# Side-chain replacements in a nanobody against ThiS

A protein surface that mixes oily side chains with charged ones sets a binder two tasks at once. It must cover the nonpolar groups closely, and it must do so without stripping water from a charge and leaving it unpartnered. The site considered here, on the sulfur carrier protein ThiS from Leptonema, placed leucine, phenylalanine and valine among aspartates and lysines.

Target sequence: MKVNGKQQPLKDLKNPDLRSLLDLFDIKAATVAIEINGQVVSKQKWNEVKLNEEDHIEVIRFVGGG

Starting nanobody sequence: QVQLVESGGGLVRTGGSLRLSCAASGSSSSIRLAKWYRQAPGLQREWIATIDSDGDATYASSVEGRFTGSRENEETVYLYLNNLEPEDTAVYYCEVIIRGELESYWGQGTQVTVSS

Predicted complex (target, then binder):
Amino acid sequence: MKVNGKQQPLKDLKNPDLRSLLDLFDIKAATVAIEINGQVVSKQKWNEVKLNEEDHIEVIRFVGGG
Amino acid sequence: QVQLVESGGGLVRTGGSLRLSCAASGSSSSIRLAKWYRQAPGLQREWIATIDSDGDATYASSVEGRFTGSRENEETVYLYLNNLEPEDTAVYYCEVIIRGELESYWGQGTQVTVSS
């Protein structure tokens, strides 16, 4: 699995889901948008997504003050 | 900026022990995940241990039972190397994920040399 172009093993996540991915980095869901394989995933669907080792994920950060 | 420093390597005899340290410094340097690797001359870098944010560790079969990973605090993890053998001779590296950062950080490596 790649995250922002860098190899990120799926086994480093507690679960193969987007919440576990953000928890790994301690990034708040409200501060980011996520694309999987070039498609934006709405936050309503994050709990329905199962990540695969072949996935290419882009975490897009909204810069909100320091 | 985050800076990552490995230390604790050295020359030891067969059967000896070492404690390696991986310490992050800089503003907001909270380690979310730490991985230990080693690279012997002429070989590929080998994963040997992972320590998660809860302090739980997993190991490669080659070192399980002899090596112990632990978390000292949010900025520092250790790798205890016990019952060392000459084949454990390598440069040991840590790779960490820092809180709020999507990039990982690597230390410079620390040499462990085990003599017979």

Residues are numbered sequentially along each chain, not by an antibody convention. All structures and effects described here came from a computational model and, although plausible, were never checked by measurement. Each mutant carried one replacement and was compared with the incumbent, the best design up to that point.

## Arg99 to Ser

In the binder's CDR3, Arg99 lay against Asp26, in a target loop, and formed a salt bridge with it. Its replacement by serine was predicted to strengthen binding, and the mutant became the incumbent.

Ser99 still rested on Asp26 and now hydrogen-bonded to it. The binder's Arg32 gained a salt bridge to target Asp23 while losing a hydrogen bond to the backbone of target Leu24. A small, neutral hydroxyl may have satisfied Asp26 without the cost of immobilizing a long side chain.

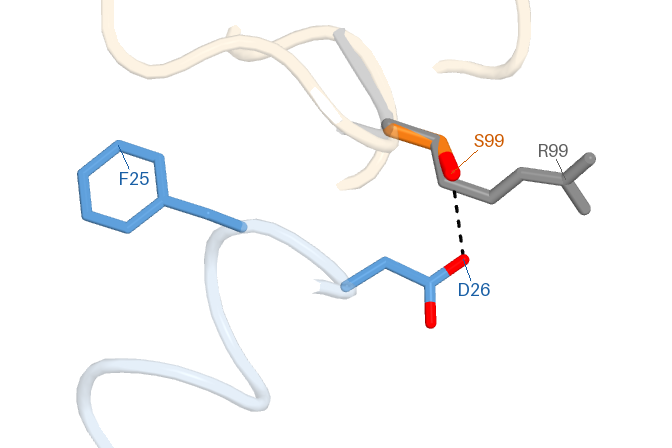
Arg99 to Ser beside target Phe25 and Asp26, with the old side chain gray, the new one orange and target residues blue. The close-ups each come from a single predicted structure, whose polar contacts are dashed; the text goes by what most predictions agree on, which may be fewer bonds.

## Glu103 to Gly

Further along CDR3, Glu103 formed a salt bridge with Lys6 on a target strand. Glycine here was predicted to improve binding, and it joined Ser99 in the incumbent.

Gly103 only grazed target Lys6 and Phe25, so the contacts did not explain the gain. Exposed salt bridges are often worth little, and glycine may have let the loop settle more easily.

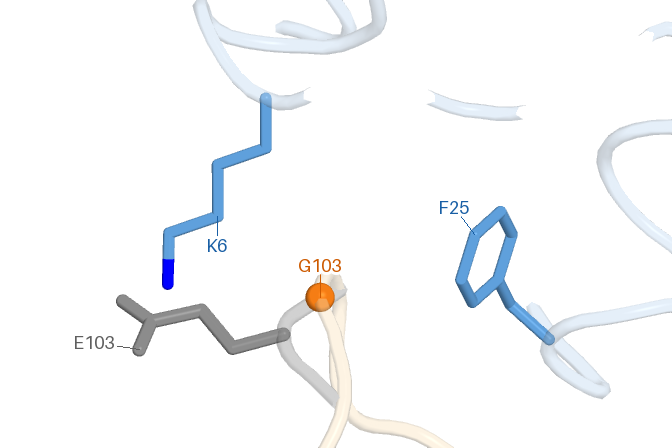
Glu103 to Gly, with target Lys6 and Phe25.

## Leu33 to Thr

The binder's Leu33, in CDR1, nestled against the target's helical residues Asp12 and Leu24. Threonine was predicted to weaken binding greatly and was discarded.

Thr33 made no lasting contact with the target. The neighboring Arg32 no longer lay against target Leu24, although it gained a salt bridge to target Asp26. Threonine was probably too short to span the gap.

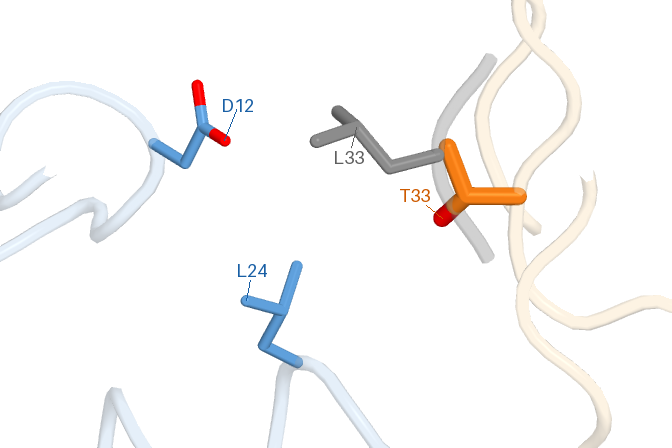
Leu33 to Thr, with target Asp12 and Leu24.

## Leu33 to Asn

The next mutant put asparagine where the binder's Leu33 met target Asp12 and Leu24. This was predicted to be severely damaging, so leucine stayed.

Asn33 touched Leu24 but not Asp12, and the binder's Arg32 again lost its packing on Leu24. Asparagine resembles leucine in outline, but its polar amide was presumably a poor cover for a hydrocarbon side chain.

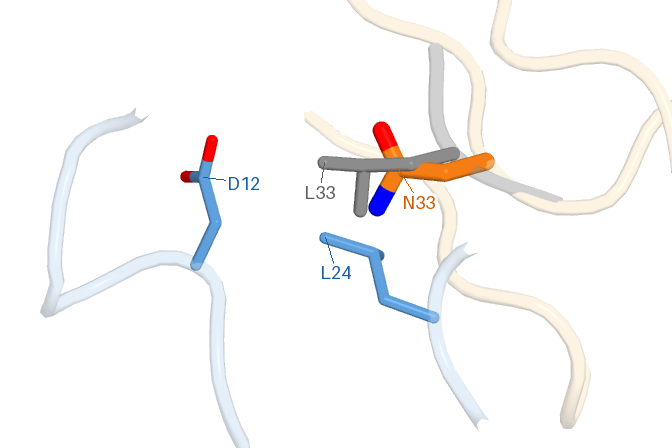
Leu33 to Asn, with target Asp12 and Leu24.

## Arg32 to Leu

Arg32, in the binder's CDR1, engaged target Asp23 through both a salt bridge and a backbone hydrogen bond, and lay along target Leu24 and Asp26. Replacing it with leucine was predicted to impair binding sharply, and arginine was retained.

The model found no reliable placement for this mutant. Leucine offers neither charge nor side-chain hydrogen bonds, which this acidic patch probably required.

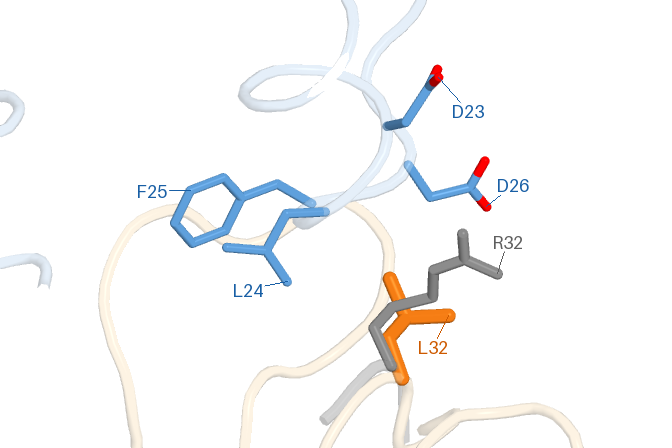
Arg32 to Leu, with target Asp23, Leu24, Phe25 and Asp26.

## Leu33 to Phe

The binder's Leu33, in contact with target Asp12 and Leu24, was next enlarged to phenylalanine. The replacement was predicted to weaken binding, though less than threonine or asparagine, and was not kept.

Phe33 reached both target residues, yet the binder's Arg32 lost its packing on Leu24. The ring apparently had enough length but a less suitable shape.

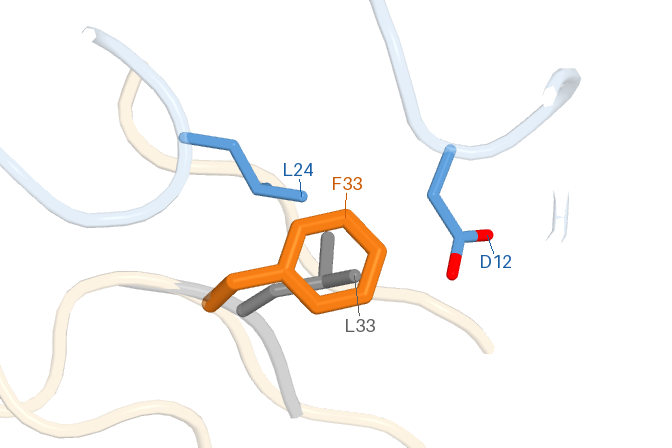
Leu33 to Phe, with target Asp12 and Leu24.

## Ser99 to His

The binder's Ser99 touched and hydrogen-bonded to target Asp26. Histidine in its place was predicted to be very damaging, leaving the incumbent unchanged.

No dependable complex emerged. Histidine can donate a hydrogen bond, but its rigid ring may not have fitted where a small serine or a flexible arginine had.

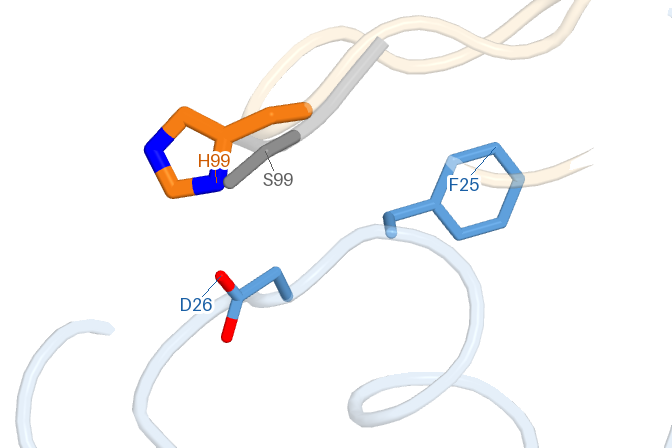
Ser99 to His, with target Phe25 and Asp26.

## Gly100 to Tyr

Gly100, in CDR3, used its backbone to hydrogen-bond with the backbone of target Phe25 and with target Arg61. Tyrosine was predicted to impair binding and was rejected.

Both bonds survived, and Tyr100 packed against and hydrogen-bonded to target Asp26, while the binder's Leu102 reached target Val3 and Asn4. However, the binder's Ser99 lost Asp26 entirely, and its Arg32 traded the salt bridge with target Asp23 for a hydrogen bond to the target Leu24 backbone. The ring seemed to gain contacts at its neighbors' expense.

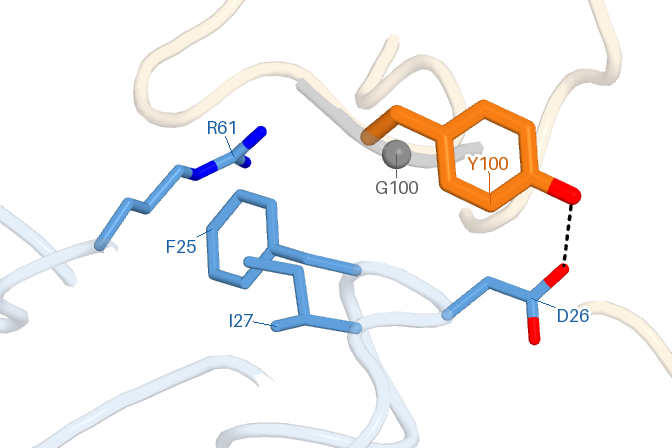
Gly100 to Tyr, with target Phe25, Asp26, Ile27 and Arg61.

## Arg32 to Tyr

Tyrosine then replaced the binder's Arg32, which bonded to target Asp23 and bordered target Leu24 and Asp26. The mutant was predicted to weaken binding drastically and was set aside.

Its position on the target could not be established. Tyrosine has length and a hydrogen-bond donor, so this result, together with that for leucine, suggested that positive charge on a flexible stalk mattered.

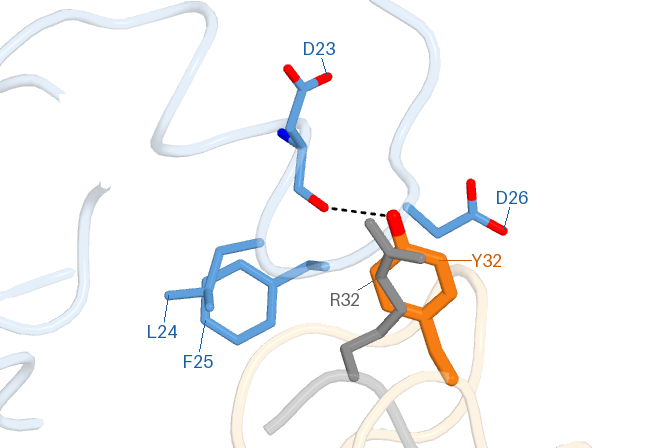
Arg32 to Tyr, with target Asp23, Leu24, Phe25 and Asp26.

## Ile97 to Arg

Ile97, in the binder's CDR3, sat on the nonpolar pair Leu24 and Phe25 of the target helix. Arginine here was predicted to impair binding severely, and isoleucine remained.

The mutant had no convincing docked arrangement. Forcing a large charged group against these hydrophobic side chains was the likely difficulty.

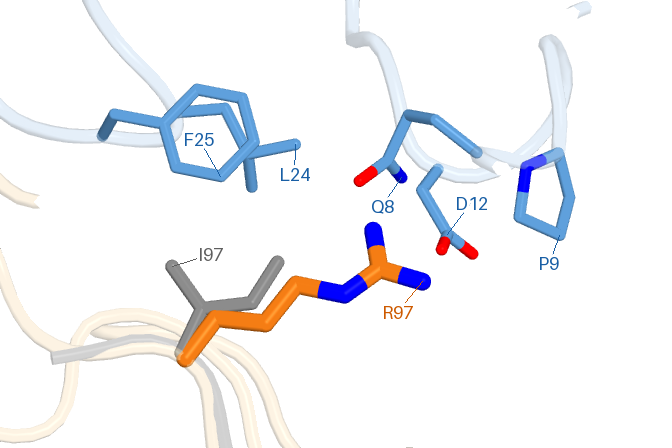
Ile97 to Arg, laid onto the incumbent's pose, with target Gln8, Pro9, Asp12, Leu24 and Phe25.

## Ser99 to Asp

The binder's Ser99, hydrogen-bonded to target Asp26, was changed to aspartate. This replacement was predicted to be highly damaging, and serine was kept.

Again the model gave no trustworthy complex. A hydrogen-bond donor had been exchanged for a carboxylate, which would probably repel the one on Asp26.

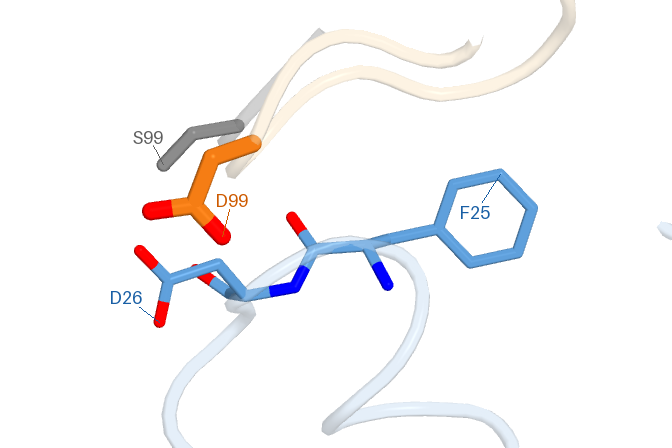
Ser99 to Asp, laid onto the incumbent's pose, with target Phe25 and Asp26.

## Gly100 to Trp

Tryptophan replaced the binder's Gly100, whose backbone bonded to target Phe25 and Arg61. It was predicted to weaken binding, so the incumbent stood.

Trp100 preserved those bonds and leaned on target Ile27 and Lys28. The binder's Arg32 added contacts with target Leu24 and Phe25, but its Leu102 swapped target Ile27 for Val3, and its Ser99 let go of target Asp26. Both aromatic replacements thus broke the serine's hydrogen bond, suggesting that bulk at position 100 disturbed the loop.

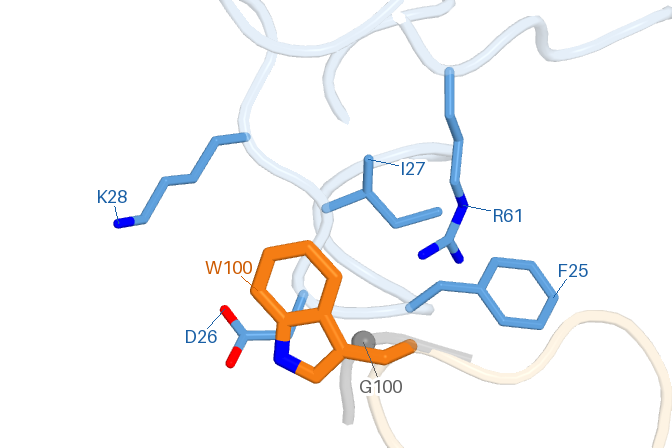
Gly100 to Trp, with target Phe25, Asp26, Ile27, Lys28 and Arg61.

## Leu33 to Val

Valine was substituted for the binder's Leu33 opposite target Asp12 and Leu24. Although chemically conservative, it was predicted to impair binding greatly and was dropped.

Val33 merely brushed Leu24, and the binder's Arg32 lost its packing there; a new contact between binder Leu102 and target Arg61 did not compensate. Valine has much the same shape as threonine, so nonpolar character without reach appeared insufficient.

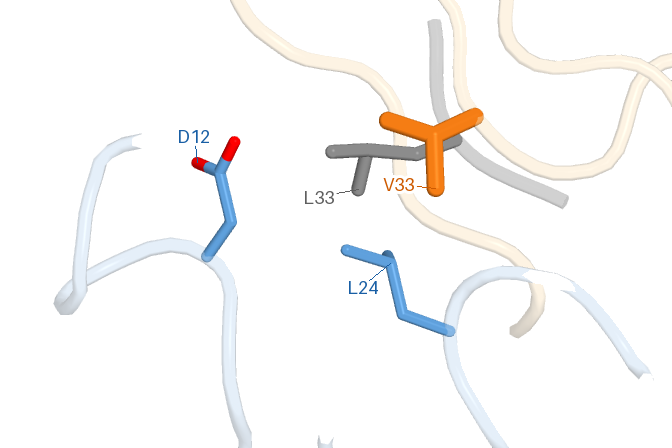
Leu33 to Val, with target Asp12 and Leu24.

## Leu33 to His

In another mutant, histidine took over from the binder's Leu33 beside target Asp12 and Leu24. It was predicted to be damaging, though less so than the smaller residues, and leucine was retained.

His33 contacted Leu24 alone, and the binder's Arg32 gained a salt bridge to target Asp26. As with every replacement at position 33, Arg32 lost its packing on Leu24. Leucine therefore seemed both to fill the gap and to position its neighbor.

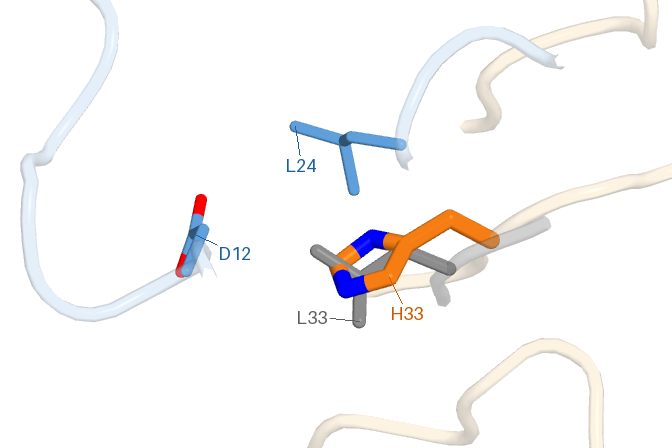
Leu33 to His, with target Asp12 and Leu24.

## Leu102 to Phe

The binder's Leu102, in CDR3, rested on a hydrophobic cluster formed by target Phe25, Ile27 and Val59. Phenylalanine was predicted to be advantageous, and this mutant became the incumbent.

Phe102 kept those contacts and extended to target Val3, Asn4 and Lys6. The binder's Arg32 regained its hydrogen bond to the target Leu24 backbone, while its Ser99 stopped packing on target Asp26 but remained hydrogen-bonded to it. The ring probably filled space that leucine had left open.

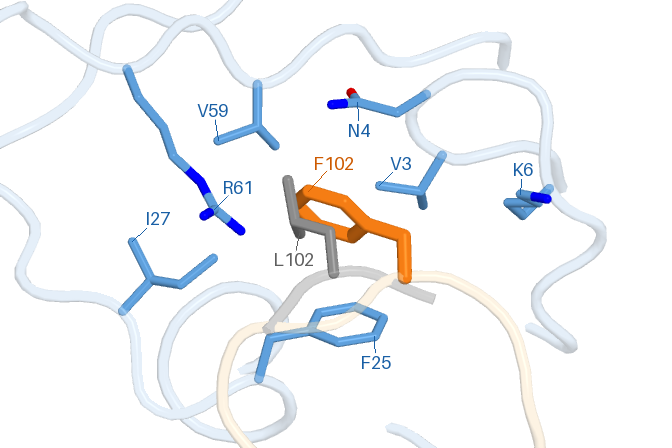
Leu102 to Phe, with target Val3, Asn4, Lys6, Phe25, Ile27, Val59 and Arg61.

## Phe102 to Val

The binder's Phe102, which stretched from target Val3, Asn4 and Lys6 across to Phe25, Ile27 and Val59, was shortened to valine. This was predicted to weaken binding, and phenylalanine stayed.

Val102 touched target Val3, Asn4 and Phe25 and made a backbone hydrogen bond to target Lys6, while the binder's Ser99 packed on target Asp26 again. Target Ile27 and Val59, however, were out of reach, and the lost hydrophobic coverage probably outweighed the gains.

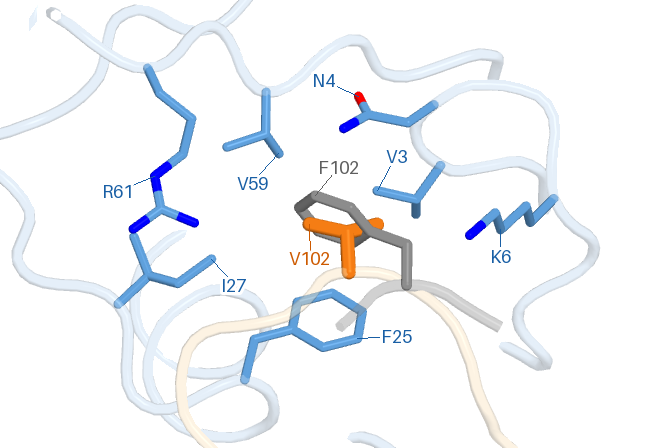
Phe102 to Val, with target Val3, Asn4, Lys6, Phe25, Ile27, Val59 and Arg61.

## The design with Ser99, Gly103 and Phe102

The best design combined Arg99 to Ser, Glu103 to Gly and Leu102 to Phe. It was predicted to improve binding greatly over the starting nanobody, although the modelled interface carried only moderate confidence.

Final nanobody sequence: QVQLVESGGGLVRTGGSLRLSCAASGSSSSIRLAKWYRQAPGLQREWIATIDSDGDATYASSVEGRFTGSRENEETVYLYLNNLEPEDTAVYYCEVIISGEFGSYWGQGTQVTVSS

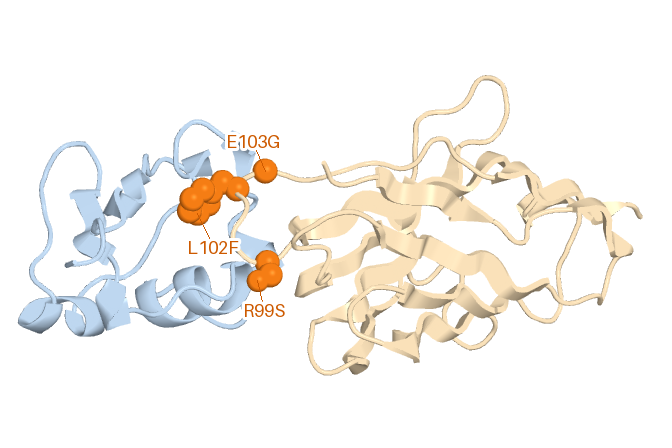
The whole final complex, with the target pale blue, the binder pale orange and side chains that differ from the start shown as orange spheres.

## What the predictions favored

The predictions favored close nonpolar packing around target Leu24 and Phe25. On the binder, this meant leucine at position 33, isoleucine rather than a charged residue at 97, and an aromatic ring at 102 large enough to span target Val3 to Ile27 and Val59.

At the acidic edge, they favored arginine at binder position 32 for target Asp23 and a small neutral donor at 99 for target Asp26. Glycine suited position 100, where the backbone did the bonding, and was preferred to glutamate at 103. Binder Lys35 and Asp54 formed salt bridges with target Asp12 and Lys14, respectively, but were never varied, so their worth remained unknown.

The binder features to avoid were short, polar or ring-shaped side chains at 33, loss of the arginine at 32, arginine at 97, an acid or an imidazole at 99, aromatic bulk at 100 and a small residue at 102.